# Editing a nanobody against a DUF2789 protein

The target was a small DUF2789 domain-containing protein from Pseudomonadota. Its binding site was mostly helical, with leucines, alanines and a tryptophan lying among polar and charged residues.

Target sequence: MEPVDHDMCELFAQLGLPSEPDAVRDFIRRHRPLASGVQLHEASLWTPAQAALLRDALQQDSDWAGVVDRLNAALHP

Starting nanobody: QVQLQESGGGLVQAGGSLRLSCAASGNTLYYQLMGWYRQAPGKEREFVAAILDVRLKGYADSVKGRFTISRDNAKNTVYLQMNSLKPEDTAVYYCASGFDQYWGQGTQVTVSS

The predicted pose of the binder on its target:
């Protein structure tokens, strides 16, 4: 059972997803692993807005880059 | 409940610029996803740009490098700066909030060649 940090819960809330720690944990379990070669933002589970934000967070010097990278790692164990 | 009002649309020549504004009331904007979408006649609505907080921004590939989304939380207003406009940018532009649950009435942007 992996701990869910505060920043991850905030990211989910901002993306419009259920954001309680249990909900975040369940989301990650339901969707991991992403298929081999599928980048985080390419997964079919995102809206276009969600995908664009996730893609650009890893390219921008933003407060969210670290948590998005951790989400990517959680979905690609 | 969120109320959104777009402004700034109009007729502009290809290569020109426009700045759209979306004034919001009824919630706090500083942690909610705000976005711009557009719909051309006979086409499905398409995503243009989104902003989360002040610094995290995402763009559709078709506008990246030409359009810039920004926000002023003191004024509860989100902006879309549109540069290097092309005729294919002609559409009604909608501001959206609440993960696409709340929409403004739209503002027409027409880019003539």
């Amino acid at each position: 059972m992996e701990p869910v940090d505060h920043d991850m819960c905030e990211l989910f809330a901002q993306l419009g997803l259920p954001s309680e720690p249990d909900a975040v944990r369940d989301f990650i379990r339901r969707h991991r692993p992403l298929a081999s070669g599928v980048q985080l933002h390419e997964a079919s589970l995102w809206t276009p807005a969600q995908a664009a934000l996730l893609r650009d967070a890893l390219q921008q010097d933003s407060d969210w880059a670290g948590v998005v990278d951790r989400l990517n790692a959680a979905l690609h164990p | 409940q969120v109320q959104l009002q777009e402004s700034g649309g109009g007729l502009v020549q290809a290569g020109g610029s426009l700045r759209l504004s979306c004034a919001a009331s009824g919630n706090t904007l500083y942690y909610q996803l705000m976005g711009w979408y557009r719909q051309a006649p006979g086409k499905e609505r398409e995503f243009v740009a989104a902003i989360l907080d002040v610094r995290l921004k995402g763009y559709a590939d078709s506008v990246k490098g030409r359009f810039t989304i920004s926000r002023d939380n003191a004024k509860n207003t989100v902006y879309l700066q549109m540069n290097s406009l092309k005729p294919e940018d002609t559409a009604v532009y909608y501001c959206a909030s609440g993960f696409d649950q709340y929409w403004g009435q739209g503002t027409q942007v027409t880019v003539s060649s």

Every structure and binding outcome described here was computed, not measured. Residues are numbered sequentially along each chain, rather than by an antibody scheme.

At the start, all three of the nanobody's binding loops, CDR1 to CDR3, touched the target. Its framework also took part: binder F47 rested on target P48, A49 and A52, while binder D61 and K64 formed salt bridges with target R55 and D56. Each design was built from, and compared with, the best one so far, called the parent.

## Y59→H

Binder Y59, in CDR2, only grazed target A52 and D56. Replacing it with the smaller histidine was expected to leave affinity about the same, and the parent was kept. The model could not place this design reliably, so histidine's contacts remained unknown.

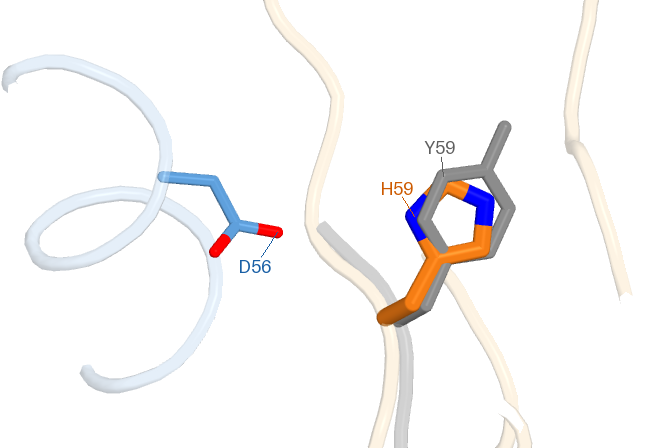
Y59→H near target D56, with the old side chain in gray, the new one in orange and the target in blue. Each close-up shows one of several predicted models, with close polar atoms joined by dashes; some don't hold up in repeat predictions, and the text doesn't count them.

## Y31→D

In CDR1, binder Y31 brushed target Q14 and was exchanged for a short, negatively charged aspartate. The calculation had no real preference, so the edit was dropped. Aspartate touched target Q14 just as lightly. Elsewhere, binder R55 gained a salt bridge to target D63, while binder L33 lost its packing against target L53.

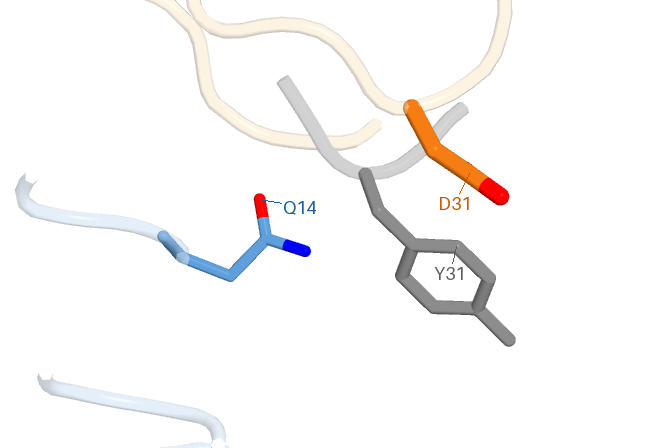
Y31→D beside target Q14.

## G58→Y

Binder G58, in CDR2, made faint contact with target A52, L53 and D56. Putting tyrosine there was expected to reduce affinity, and glycine stayed. No dependable binding geometry emerged. Glycine has no side chain, and the nearby target helix may have left too little room for a large ring.

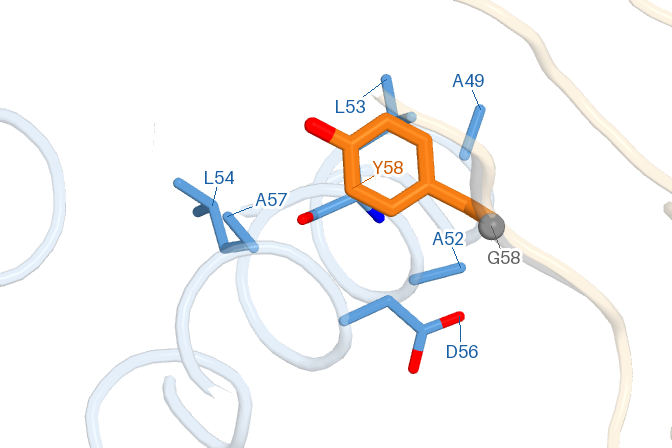
G58→Y laid onto the parent's pose, with target A49, A52, L53, L54, D56 and A57.

## L52→Q + D53→I + L56→H

These edits all fell in CDR2. Binder L52 lay against target Q14 and L53, binder D53 hydrogen-bonded to target W64, and binder L56 covered target L53, A57 and W64. The calculation disfavored the combination, which was discarded.

Its placement on the target was uncertain. Making both leucines more polar probably suited this greasy surface poorly, and isoleucine's side chain cannot hydrogen-bond, but no single edit could be blamed.

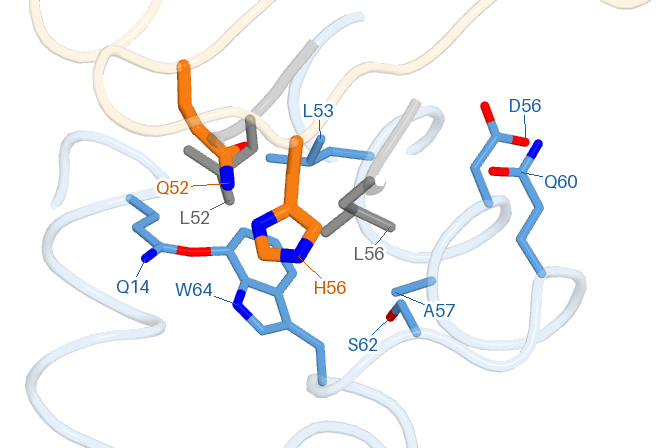
L52→Q and L56→H among target Q14, L53, A57 and W64.

## F99→Y

Binder F99, in CDR3, leaned on target L15 and G16, and tyrosine added a hydroxyl to its ring. Predicted affinity hardly moved, leaving the parent in place. The new ring packed only against target G16, and the salt bridge between binder R55 and target D63 appeared again, perhaps offsetting the lost contact.

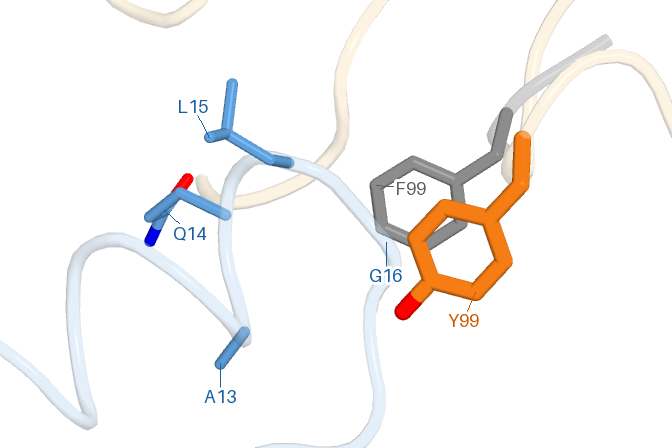
F99→Y next to target A13, Q14, L15 and G16.

## K57→R

Binder K57 skimmed target L53, D56 and Q60 from CDR2. Arginine, which preserves the positive charge, was neither favored nor disfavored by the calculation and was not adopted. The modelled complex was too uncertain to show what it touched.

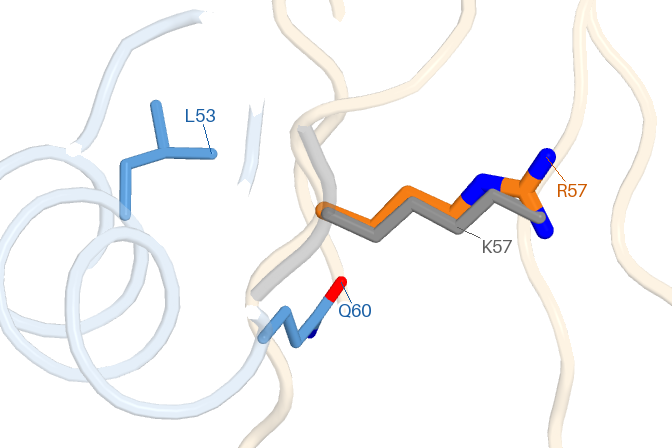
K57→R with target L53 and Q60.

## R55→Y

In the parent, binder R55 of CDR2 had only marginal contact with target Q60 and D63. Trading its charge for an aromatic ring was expected to make little difference to affinity, so arginine remained. Tyrosine just reached target Q60, suggesting that this position contributed little in that parent.

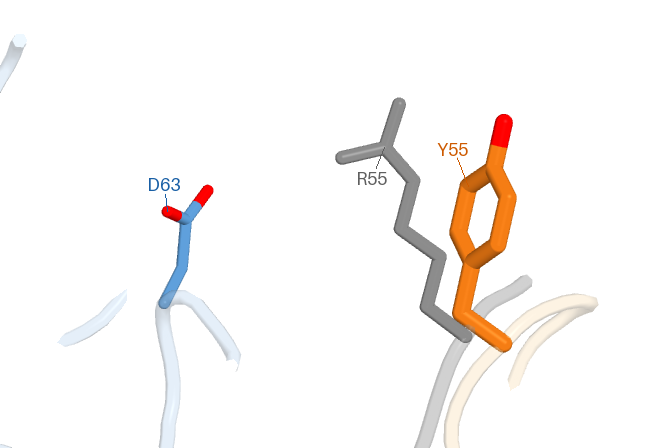
R55→Y near target D63.

## L29→N + L52→M + F99→N

This design altered every binding loop. Binder L29 had no lasting target contact, binder L52 packed against target Q14 and L53, and binder F99 met target L15 and G16. Together, the edits were expected to enhance affinity, and all were carried into a new parent.

Binder M52 kept leucine's partners and added target L11, L15 and W64. Binder N29 still had no steady partner, and binder N99 retained target G16. Binder L33 also gained a backbone-to-backbone hydrogen bond with target Q14 and packing against target L15 and A49. Methionine's longer, flexible chain plausibly fitted the hydrophobic patch better, although its effect was never isolated.

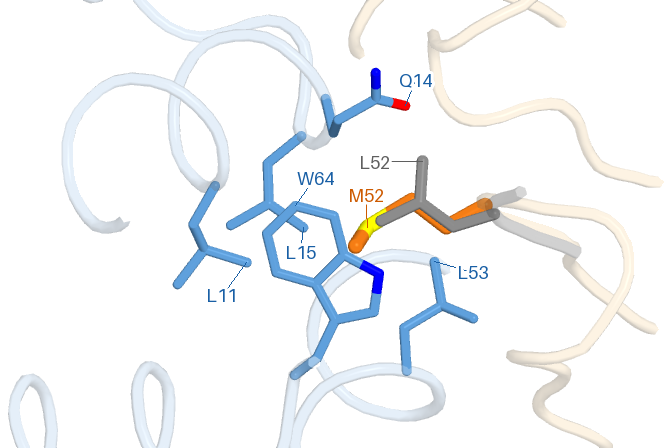
L52→M among target L11, Q14, L15, L53 and W64.

## A50→V + D53→G + D100→E

In CDR2, binder A50 sat against target A49 and L53, and binder D53 hydrogen-bonded to target W64. In CDR3, binder D100 rested on target T47. This set of edits was disfavored by the calculation and left behind.

Valine kept alanine's partners, but glycine made no steady contact and glutamate only grazed target T47 and P48. Binder L33 lost its bond to target Q14 and its contact with target A49, and binder Y37 came off target P48. Such scattered losses suggested a shifted fit, whose cause could not be singled out.

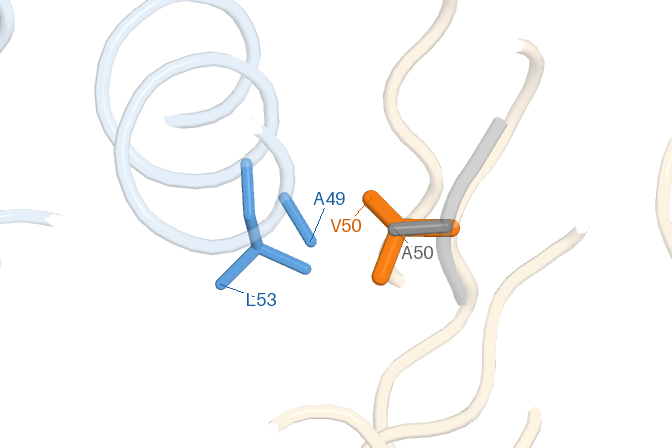
A50→V against target A49 and L53.

## L33→I + L56→W + Y59→E

Besides its backbone bond to target Q14, binder L33 in CDR1 touched target L15, A49, Q50 and L53. Binder L56 covered target L53, A57 and W64, and binder Y59 made a backbone hydrogen bond to target R55. The edits were expected to reduce affinity and were not kept.

Tryptophan added target L11 and V68 and a hydrogen bond to the backbone of target L53, while binder E59 bonded to target D56 instead. However, binder I33 lost target Q14 and A49, binder M52 lost target L11 and W64, and binder D100 lost target T47. The big ring may have won its contacts at methionine's expense, though the other edits could also have mattered.

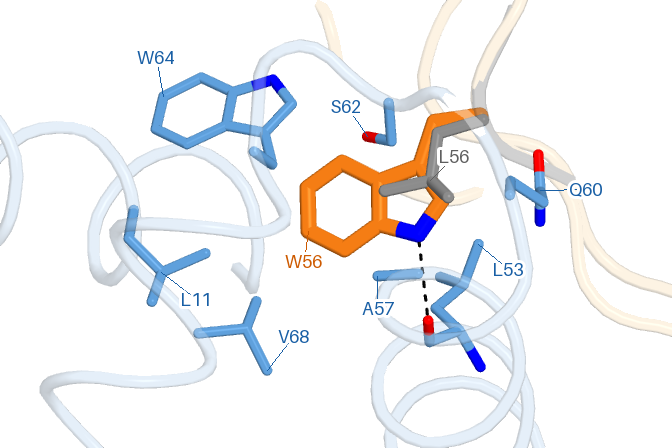
L56→W with target L11, L53, A57, W64 and V68.

## Y31→L

Binder Y31 had no persistent target contact in this parent. With leucine in its place, expected affinity was essentially unchanged, and the parent stood. Leucine found no steady partner either. Gains and losses elsewhere may have balanced: among them, binder V54 reached target Q14 and W64, while binder L33 lost its hold on target Q14 and A49.

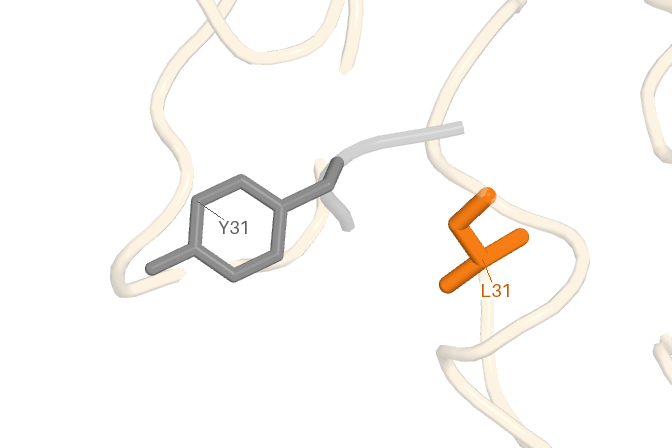
Y31→L with the parent laid onto the new pose, and no target residue close enough to draw.

## I51→F + M52→T + L56→G

Within CDR2, binder I51 lightly touched target L53. Binder M52 spanned target L11, Q14, L15, L53 and W64, and binder L56 met target L53, A57 and W64. The calculation strongly disfavored this design, and it was set aside.

No trustworthy pose was found. Threonine and glycine probably stripped away much of the hydrophobic packing, and the bulkier phenylalanine may have disturbed the loop.

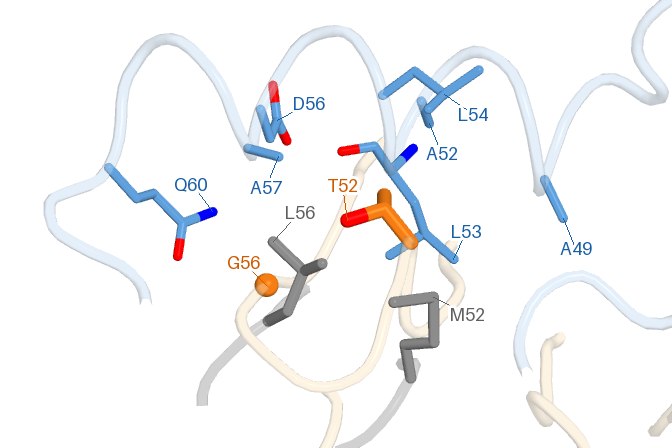
M52→T and L56→G laid onto the parent's pose, near target A52, L53, D56 and A57.

## Y31→N

Binder Y31, still without a steady partner, was changed to the small, neutral, polar asparagine. The calculation favored the edit, and this design became the parent.

Binder N31 formed a backbone hydrogen bond to target Q14, although binder A50 lost target L53 and binder M52 lost target L15. Asparagine may have encouraged a loop shape that allowed the bond. The contacts did not explain why the similarly sized aspartate had not helped, but that edit carried a charge and had a different parent.

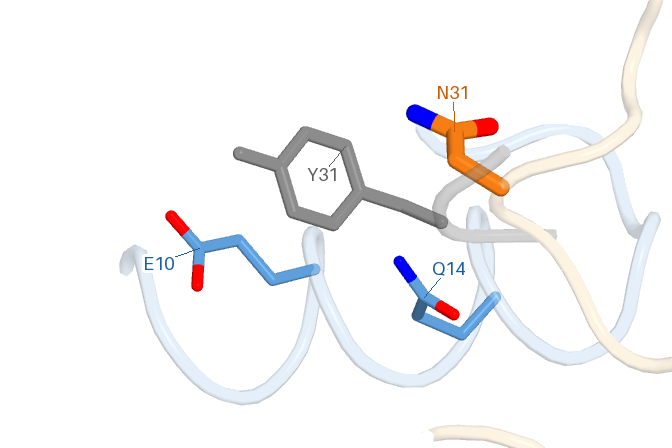
Y31→N beside target E10 and Q14.

## Q32→G

Next along CDR1, binder Q32 packed against target Q14. Removing its side chain was expected to reduce affinity, so glutamine was retained. Glycine scarcely reached target Q14, although binder A50 regained target L53. Lost packing or a floppier loop could account for the result.

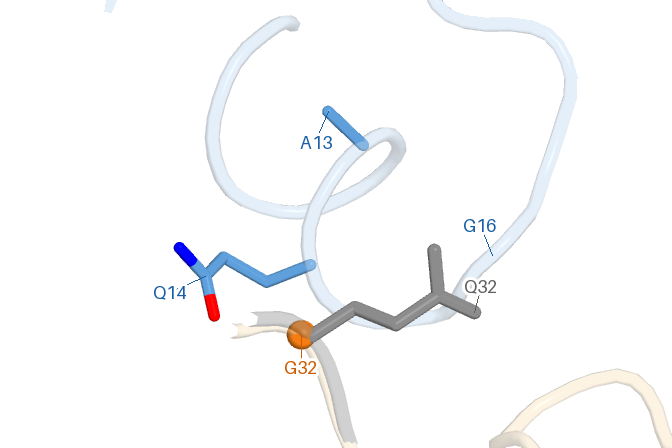
Q32→G near target A13, Q14 and G16.

## G58→A

Binder G58 still only brushed target A52, L53 and D56, and alanine added a single methyl group. This edit was expected to enhance affinity and was carried forward.

Binder A58 packed against all of those residues, apparently filling a gap too shallow for tyrosine. Binder N99 gained a backbone-to-backbone bond with target L15 and contact with target L17, and binder A50 recovered target L53. In exchange, binder L33 left target A49, and hydrogen bonds disappeared between binder D53 and target W64 and between binder G98 and target T47.

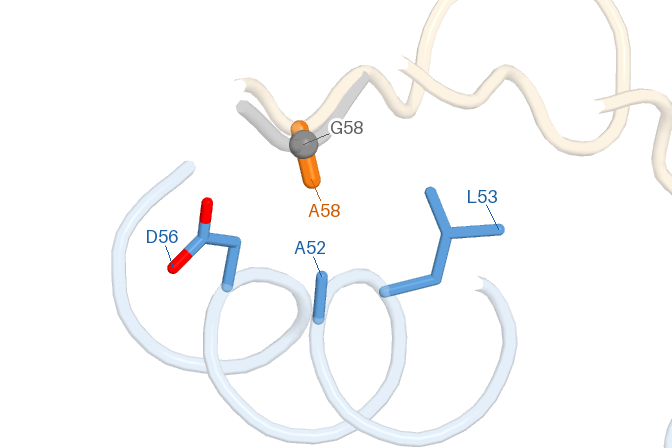
G58→A against target A52, L53 and D56.

## L33→R + A50→Y + L56→F

Binder L33, A50 and L56 all converged on target L53, and between them also engaged target Q14, L15, A49, Q50, A57 and W64. Enlarging them together was expected to reduce affinity sharply, and the parent was kept.

The model settled on no reliable arrangement. A charge amid nonpolar residues and crowding by the new rings were both plausible causes.

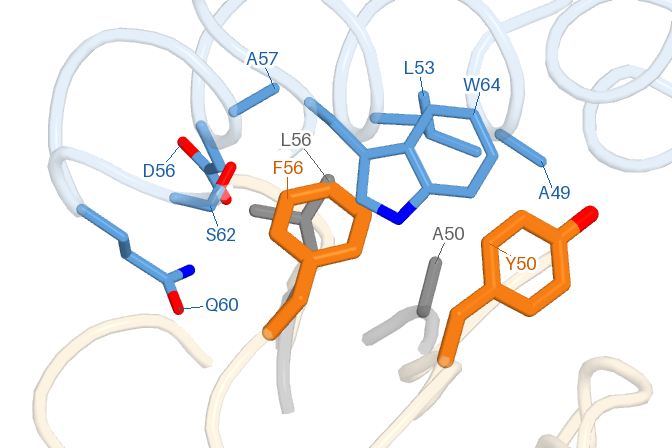
A50→Y and L56→F with target A49, L53, A57 and W64.

## D53→I + A58→W + G98→W

Binder D53 now made a backbone hydrogen bond to target Q14, and binder A58 nestled against target A52, L53 and D56. In CDR3, binder G98 skimmed target L15, G16, T47 and Q50. The calculation heavily disfavored these edits, and none was retained.

The new contacts could not be established. Tryptophans probably overfilled spaces that had held tiny residues, echoing G58→Y, though isoleucine may have contributed.

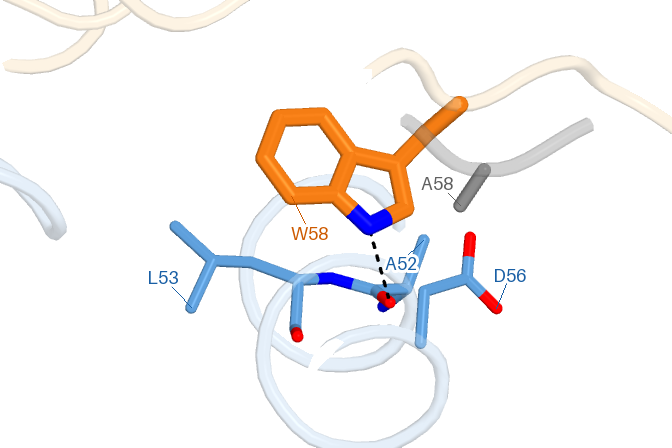
A58→W beside target A52, L53 and D56.

## The final design: L29→N + Y31→N + L52→M + G58→A + F99→N

The best design was the one completed by G58→A. The calculation favored it far above the starting nanobody and predicted its interface with confidence.

Final nanobody: QVQLQESGGGLVQAGGSLRLSCAASGNTNYNQLMGWYRQAPGKEREFVAAIMDVRLKAYADSVKGRFTISRDNAKNTVYLQMNSLKPEDTAVYYCASGNDQYWGQGTQVTVSS

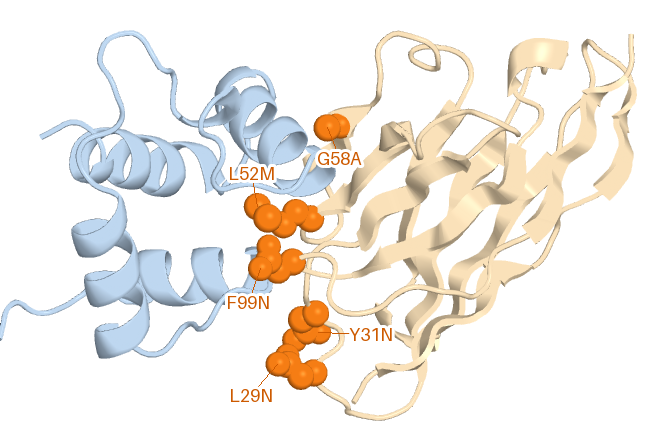
The final complex, with the target in pale blue, the binder in pale orange and the side chains changed from the start as orange spheres.

## What this target wants from a binder

The predictions favored closely fitted nonpolar side chains around target L53: leucine at binder positions 33 and 56, flexible methionine at 52, and alanine at 50 and 58. Binder M52 and L56 extended this cover to target W64, while the aromatic framework residues Y37 and F47 of the binder engaged target P48 and A49.

Around target Q14 to G16, the favored design combined polar residues with backbone hydrogen bonds, made by binder N31, L33, D53 and N99. Single edits supported asparagine at binder position 31, glutamine over glycine at 32, and alanine at 58. Binder N29, M52 and N99 were supported only as a group.

The predictions argued against a large ring at binder position 58. They also disfavored combinations that added bulk at binder positions 50, 56 or 98, put a charge at 33, replaced the aspartate at 53, or made 52 and 56 small or polar. Overall, they favored filling small gaps while preserving the neighboring contacts.